# Substitutions in a nanobody directed at an Actinoplanes DUF4254 protein

The nanobody covers a helical surface of a DUF4254 domain-containing protein from Actinoplanes, where leucine and valine side chains lie among charged glutamates and arginines.

Target sequence: MVRQANTNVLEAAWRDRAGFCGVEVLDQPAGSIDLAQRAHLRAVAVRIKIAHDLLVAFADEYAPFPGELVAAQTRELVAVRILLQRYGAGDPGTGVEPRLVTEAETRHDFERLRARGRASRSAALRVVAETLREMVEFLEPVLPGLTAPDVRNVYLQLCVTSLRQLRVVQAWSARR

Starting nanobody: EVQLVESGGGLVQAGGSLRLSCVASGISVSTNSLAWYRQPPGNERDWVATILRSGTVYADSVKGRFTVSRDNAKNTLYLQMNSLEPEDTATYYCWDWRRDIWGQGTLVTVSS

The two are predicted to dock like this:
């Protein structure tokens, strides 16, 4: 056992205010990233977008819902999109074929996850928790090989903020 | 089954040092990411540090004063706390985020 949900924990864990702001987390110098790291960075943006859209949808369906996580996901997405621009990684067009997730595939993944959360507010919270865990599991294996300081810092901060958001979601799950 | 047991808490004067232990069973500290949290009296748990396989990230309030290390042979995570302040008074917990398992906590009291 176990954390008891209450207002201070939800607000403190949710309000990761000292951490993740778009431009400030990018305060490290740029470096070099290879084609696999570029593809990974694009995949990170897709994962954040799906989590963001799930939170928006569930907040509409299940009020009250930890909707302040939407703002956190938005800040994360802005930071990753800035990196994609810095490295020219948002546009696949410069000669090497990326494995882009299509809009149709992204929408399919979103709808599958939303459908799992339709059973109840608790199921929706579990879907969000799983996307947060999966983000950390996706980021952690590539950190050792990631030498570009700005990308590495953003990835580290994404891990920290995802785990702090997970705490918020788990506290909400423990409430009724 | 995963179990985490914290120890090493106690009473210490401001400016002092203390080392906490989190002994794990059912998982390996060498291959798993964990977190340290603390709960000040009458308040909720606050984040202290996230321990990833590739590095540790600290809360701003403890950065430079607290250090995490691992002893793989003892399957133990350590939190070395230096330059302690009364505001560091709390029950300290380690957390396995994957399994949502907490230890029982160990109380640290920092007196003026």
């Amino acid at each position: 056992m176990v954390r008891q949900a209450n207002t201070n924990v939800l607000e403190a864990a949710w309000r990761d205010r000292a951490g993740f702001c778009g431009v400030e987390v990018l305060d490290q110098p740029a470096g070099s990233i290879d084609l696999a790291q570029r593809a990974h960075l694009r995949a990170v943006a897709v994962r954040i977008k799906i989590a963001h859209d799930l939170l928006v949808a569930f907040a509409d369906e299940y009020a009250p819902f930890p909707g302040e996580l939407v703002a956190a996901q938005t800040r994360e997405l802005v930071a990753v999109r800035i990196l994609l621009q810095r490295y020219g990684a948002g546009d696949p067009g410069t000669g090497v074929e990326p494995r882009l997730v299509t809009e149709a595939e992204t929408r399919h993944d979103f709808e599958r996850l939303r459908a799992r959360g339709r059973a109840s507010r608790s199921a929706a919270l579990r879907v969000v928790a799983e996307t947060l865990r999966e983000m950390v599991e996706f980021l952690e294996p590539v950190l050792p090989g990631l030498t570009a300081p700005d990308v590495r810092n953003v990835y580290l901060q994404l891990c920290v903020t995802s785990l702090r958001q997970l705490r918020v979601v788990q506290a909400w799950s423990a409430r009724r | 089954e995963v179990q985490l047991v914290e120890s090493g808490g106690g009473l210490v004067q401001a400016g002092g040092s203390l080392r906490l232990s989190c002994v794990a069973s059912g998982i390996s500290v060498s291959t798993n990411s964990l977190a340290w949290y603390r709960q000040p009296p009458g308040n909720e748990r606050d984040w202290v540090a996230t321990i990833l396989r590739s590095g540790t990230v600290y809360a701003d309030s403890v950065k430079g004063r607290f250090t995490v290390s691992r002893d793989n042979a003892k399957n133990t995570l350590y939190l070395q706390m230096n330059s302690l302040e009364p505001e560091d008074t709390a029950t300290y917990y380690c957390w396995d985020w994957r399994r949502d398992i907490w230890g029982q906590g160990t109380l640290v009291t920092v007196s003026s």

Numbering is sequential along each chain and follows no antibody scheme. The covered surface includes target residues between R133 and P144 and between R152 and Q170. All structures and effects described here are computed predictions for the interface, not measurements. Each variant is made from, and compared with, the best design so far, called the baseline.

## 1. S33Y/S54L

S33Y/S54L is predicted to weaken binding greatly. In the starting nanobody, CDR1 residue S33 hydrogen-bonds to target E140, while CDR2 residue S54 touches target L143 and makes a backbone hydrogen bond to R152. The variant cannot be placed reliably, perhaps because the larger side chains crowd the interface.

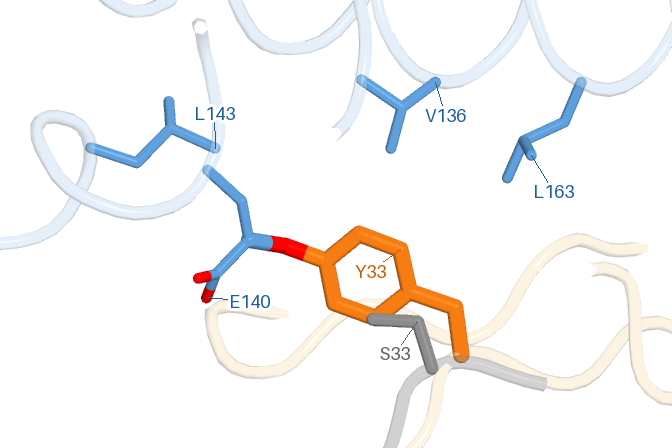
S33Y near target V136, E140, L143 and L163, with the old side chain gray, the new one orange and target residues blue. In every panel, a dashed line is a polar contact in that particular model; only those that persist from model to model count as bonds in the text.

## 2. L34M

L34M comes out ahead in the prediction and becomes the baseline. Neither leucine nor methionine at this CDR1 position touches the target consistently, so the contacts do not explain the gain.

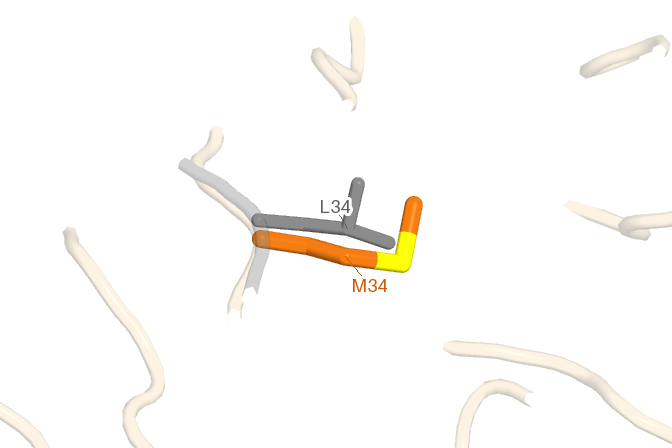
L34M, with no target residue near enough to draw.

## 3. W97F/D100N

With W97F/D100N in CDR3, predicted binding is much weaker. Baseline W97 lies against target R133, V136 and L163, and D100 grazes target Q170. The variant has no dependable binding geometry. A smaller ring may cover the nonpolar patch less well, but the two effects are not separated.

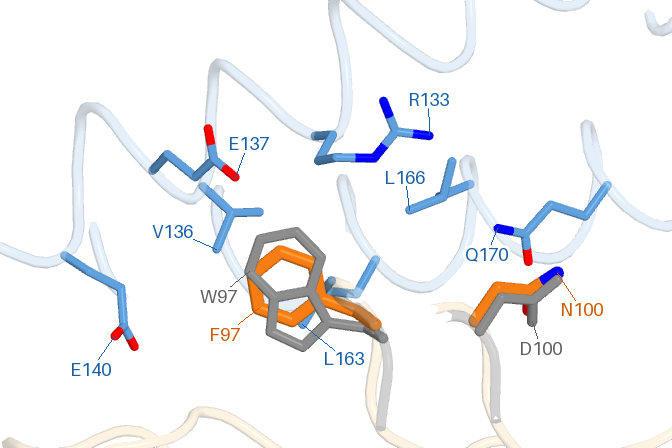
W97F/D100N with target residues including R133, V136, L163 and Q170.

## 4. T50A/W95M

T50A/W95M is a far poorer predicted binder. In the baseline, T50 in CDR2 contacts target V160, and W95 in CDR3 rests against target R167. Both substitutions reduce the surface available for packing, which may be why the variant's placement is uncertain.

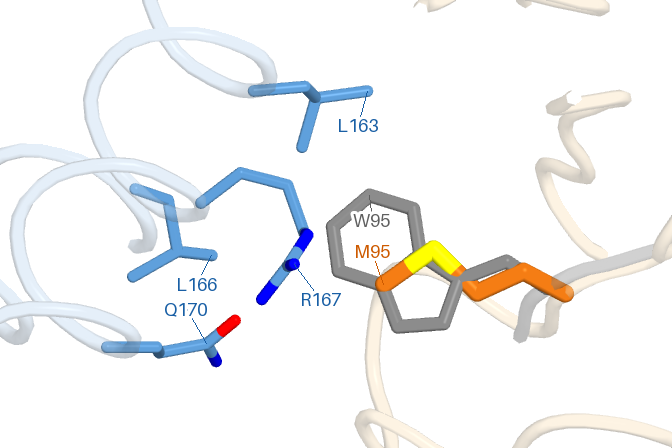
W95M, overlaid on the earlier design's pose, with target L163, L166, R167 and Q170.

## 5. Y58H

Y58H is predicted to be neutral and is not kept. Neither ring at this CDR2 position makes a persistent target contact, consistent with the lack of effect.

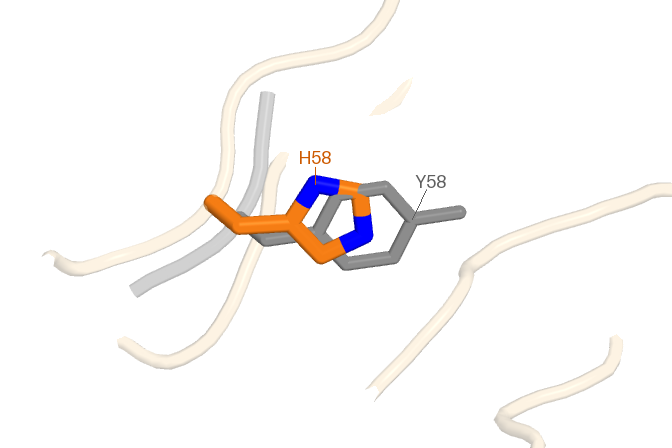
Y58H, with no target residue in drawing range.

## 6. S33A/S54N

S33A/S54N comes out behind in the prediction. N54 keeps serine's contacts with target L143 and R152 and adds P144. A33 only brushes target E140 and L163, and lacks the hydroxyl that bonded to E140. That loss is a plausible cause, though it is not isolated.

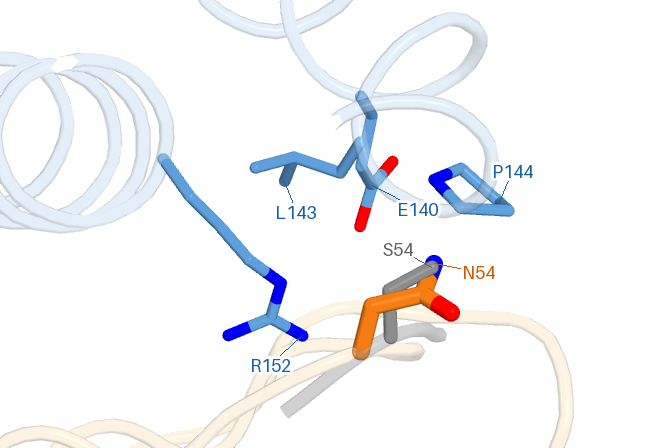
S54N with target E140, L143, P144 and R152.

## 7. N32D/W97D

N32D/W97D is predicted to be strongly deleterious. CDR1 position 32 has no lasting contact before or after. D97 forms a salt bridge with target R133 and still touches L163, but loses V136. Binder V57 gains target L156, while binder S33 and R98 lose their bonds to target E140 and E137, respectively. The new charge pair appears to be a poor exchange for the large ring.

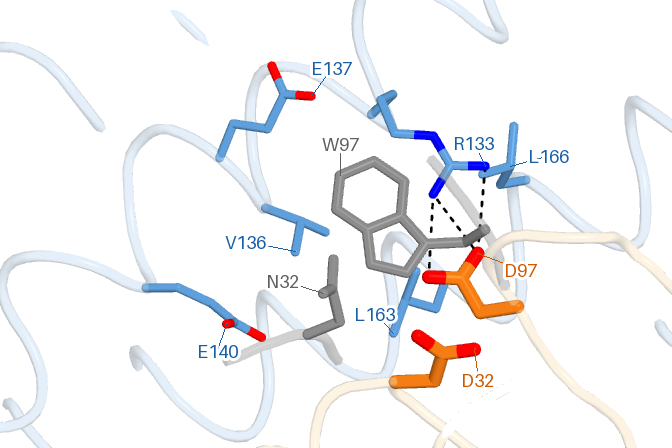
N32D/W97D with target residues including R133, V136, E137 and L163.

## 8. L52V/V57F

Predicted binding for L52V/V57F is far weaker. In the baseline, these CDR2 residues meet target C159 and V160, respectively. Both stay hydrophobic, yet no reliable complex emerges, suggesting that size and shape also matter here.

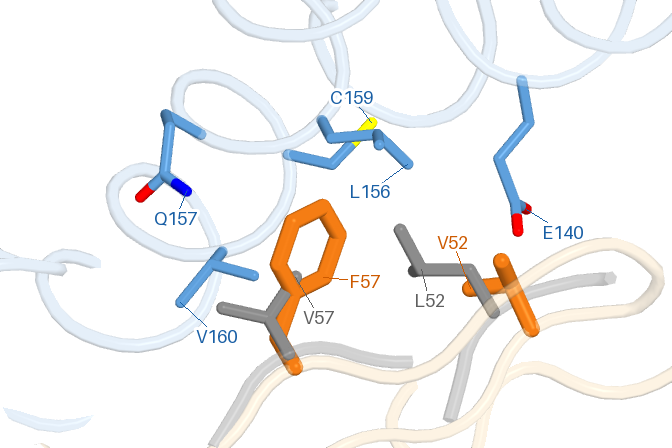
L52V/V57F, overlaid on the earlier design's pose, with target residues including L156, C159 and V160.

## 9. S54Q

S54Q leaves predicted binding about the same and is not adopted. Glutamine preserves the contact with target L143 and the backbone bond to R152, and also reaches P144. The extra contact apparently adds little.

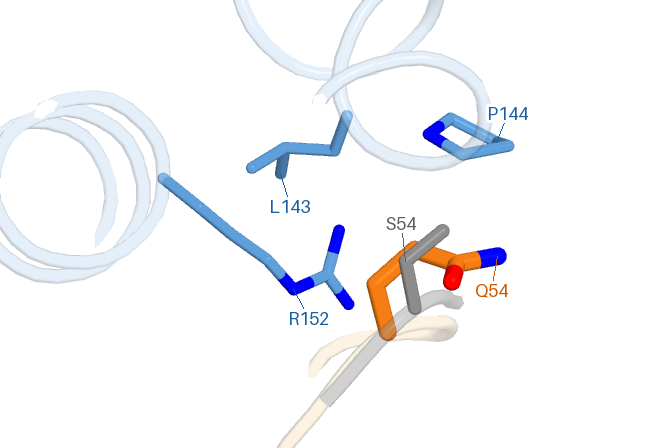
S54Q with target L143, P144 and R152.

## 10. L52I

L52I comes out level in the prediction, so leucine stays. Isoleucine retains target C159 and adds L156, while binder V57 gains target L156 and Q157. An aliphatic side chain of equal size seems to fill this space equally well.

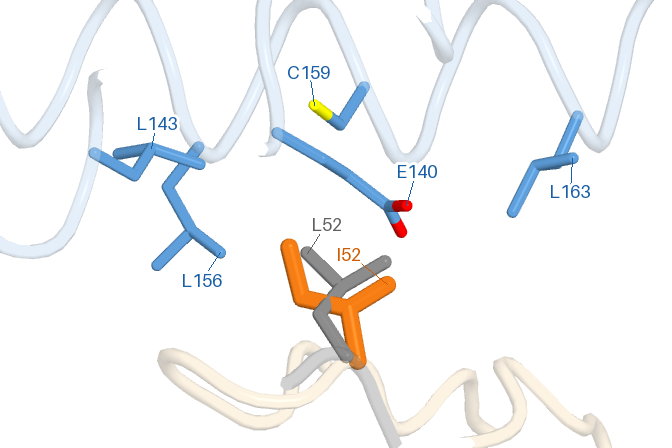
L52I with target E140, L143, L156, C159 and L163.

## 11. R53S/D100G

R53S/D100G falls far behind in the prediction. Baseline R53 in CDR2 makes a backbone hydrogen bond to target E140, and D100 lightly touches target Q170. The variant cannot be positioned with confidence. These contacts do not readily explain the loss, since a backbone bond need not depend on the side chain.

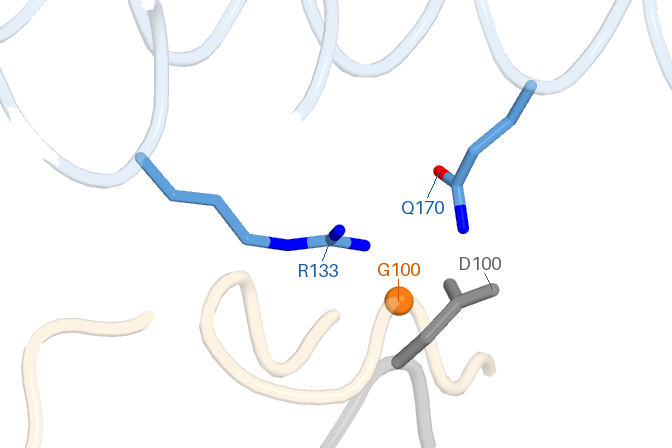
D100G with target R133 and Q170.

## 12. L52F/R98T

L52F/R98T is predicted to weaken binding sharply. In the baseline, L52 meets target C159, and R98 in CDR3 forms salt bridges with target E137 and E140. Threonine cannot supply that charge, and phenylalanine may be too bulky. Either could account for the variant's uncertain placement.

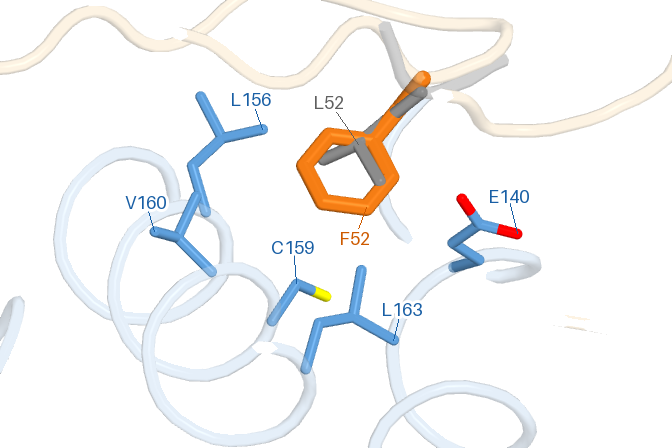
L52F with target E140, L156, C159, V160 and L163.

## 13. S54M/W97Y

S54M/W97Y is a much poorer predicted binder. M54 still contacts target L143 but loses the backbone bond to R152. Y97 keeps tryptophan's contacts with target R133, V136 and L163 and adds L166. The lost bond or a looser fit of the smaller ring may be responsible.

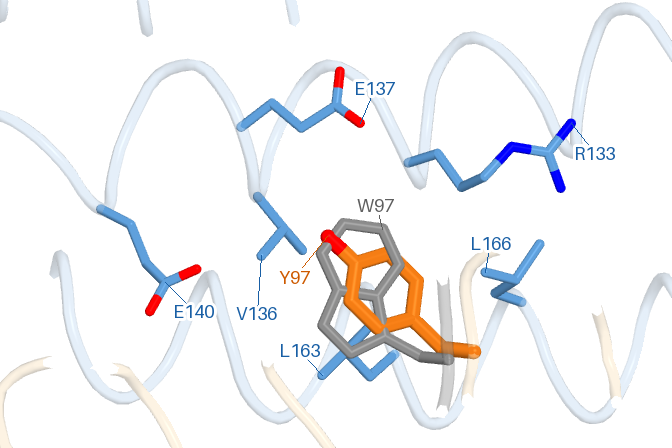
W97Y with target residues including R133, V136, L163 and L166.

## 14. L52R

L52R is predicted to be highly deleterious. A long, charged side chain replaces the leucine lying against target C159, and the binding geometry becomes unreliable. This position probably cannot accommodate arginine's length or charge.

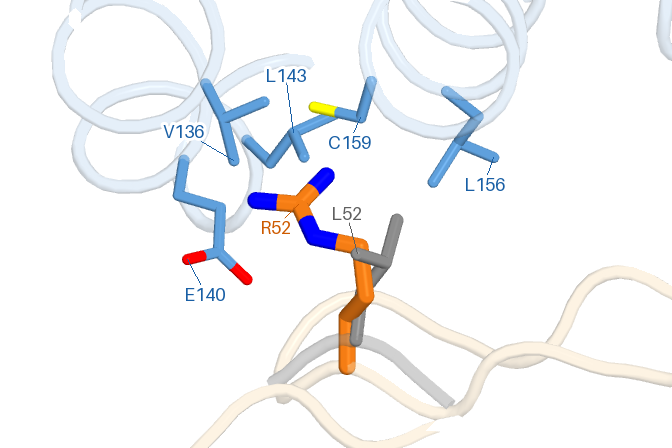
L52R, overlaid on the earlier design's pose, with target residues including E140, L143 and C159.

## 15. G55A/T56I

G55A/T56I in CDR2 is predicted to strengthen binding and joins L34M in the baseline. G55 only skims target L156, A55 skims both R152 and L156, and position 56 has no stable contact in either form. Binder V57 gains target L156, but S54 loses its contacts with target L143 and R152, and binder R45 approaches the like-charged target R167. These mixed changes do not clearly explain the gain.

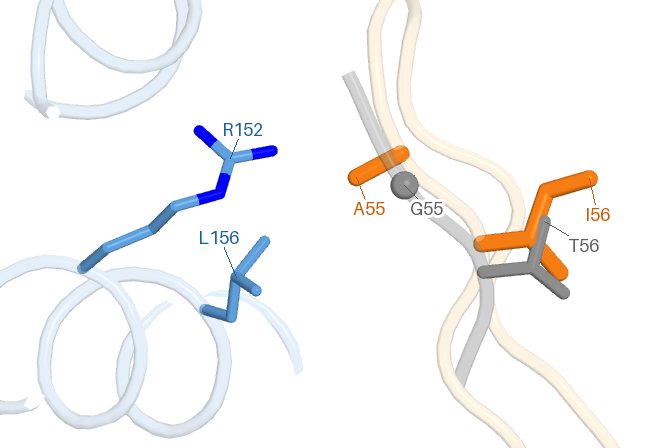
G55A/T56I with target R152 and L156.

## 16. T50V/D100N

T50V/D100N is a better predicted binder and is carried forward. T50 makes only marginal contact with target V160 and L163, whereas V50 sits against both. Exchanging a hydroxyl for a methyl plausibly suits this nonpolar patch. N100 keeps aspartate's contact with target Q170. Binder framework residues E44 and D46 gain salt bridges to target R167 and R164, respectively, and the like-charge approach of binder R45 disappears. Neither substitution can be credited alone.

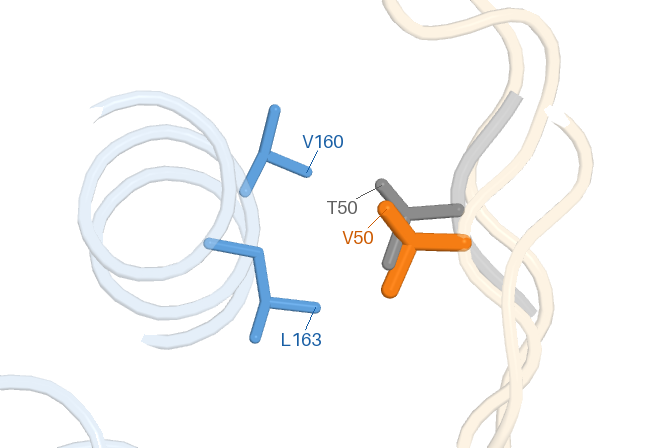
T50V with target V160 and L163.

## 17. W97E/R98T

With W97E/R98T, predicted binding is far weaker. Baseline W97 covers target R133, V136, L163 and L166, and R98 pairs with target E137, but neither replacement holds a contact. The nanobody shifts, separating its E44 from target R167 and its V50 from target L163. This suggests that the original CDR3 pair helps anchor the whole interface.

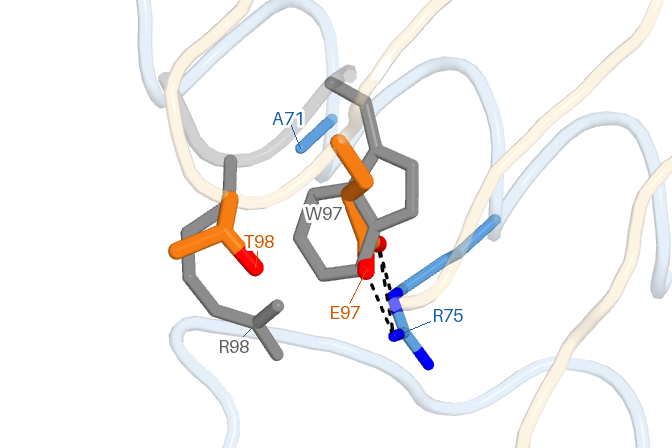
W97E/R98T, with the old binder overlaid on the new pose, near target A71 and R75.

## Final design

The best design is variant 16, which carries L34M/T50V/G55A/T56I/D100N. Its predicted binding is far stronger than that of the starting nanobody, and its interface is modelled with confidence.

Final sequence: EVQLVESGGGLVQAGGSLRLSCVASGISVSTNSMAWYRQPPGNERDWVAVILRSAIVYADSVKGRFTVSRDNAKNTLYLQMNSLEPEDTATYYCWDWRRNIWGQGTLVTVSS

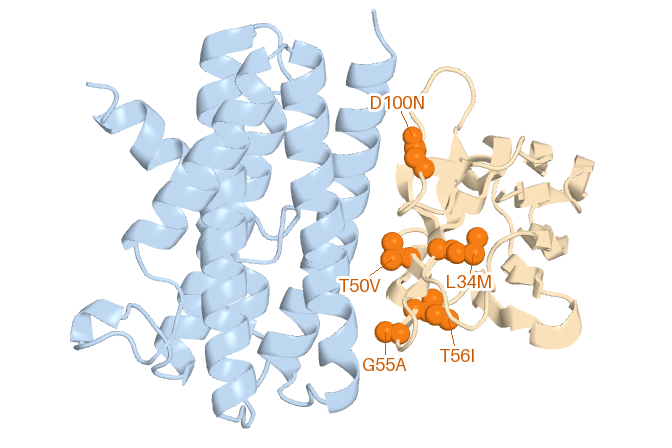
The final complex, with the target pale blue, the binder pale orange and side chains that differ from the start as orange spheres.

## What the predictions favor

The predictions favor close nonpolar packing on the target's helices. Binder V50, L52 and V57 together cover target L156, C159, V160 and L163, while binder W95 and W97 extend that cover to target V136 and L166. Position 52 accepts leucine or isoleucine, and arginine there is strongly disfavored. Every variant replacing W95 or W97 falls far behind in the prediction, even with another aromatic at 97, although each also carries a second substitution.

Around this core, the favored design matches the target's polar groups. Binder R98 offers a positive charge to target E137, the R53 backbone bonds to target E140, and the binder's acidic E44 and D46 pair with target R167 and R164. Framework aromatics Y37, W47 and W102 lie against the same arginines, though none is varied.

Binder positions 54 and 58 tolerate glutamine and histidine, respectively, and the predicted gains come with modest substitutions at positions that had little or no contact. On the evidence of paired substitutions, it is safest to avoid replacing S33, removing the charge of R98 or shrinking the CDR3 tryptophans.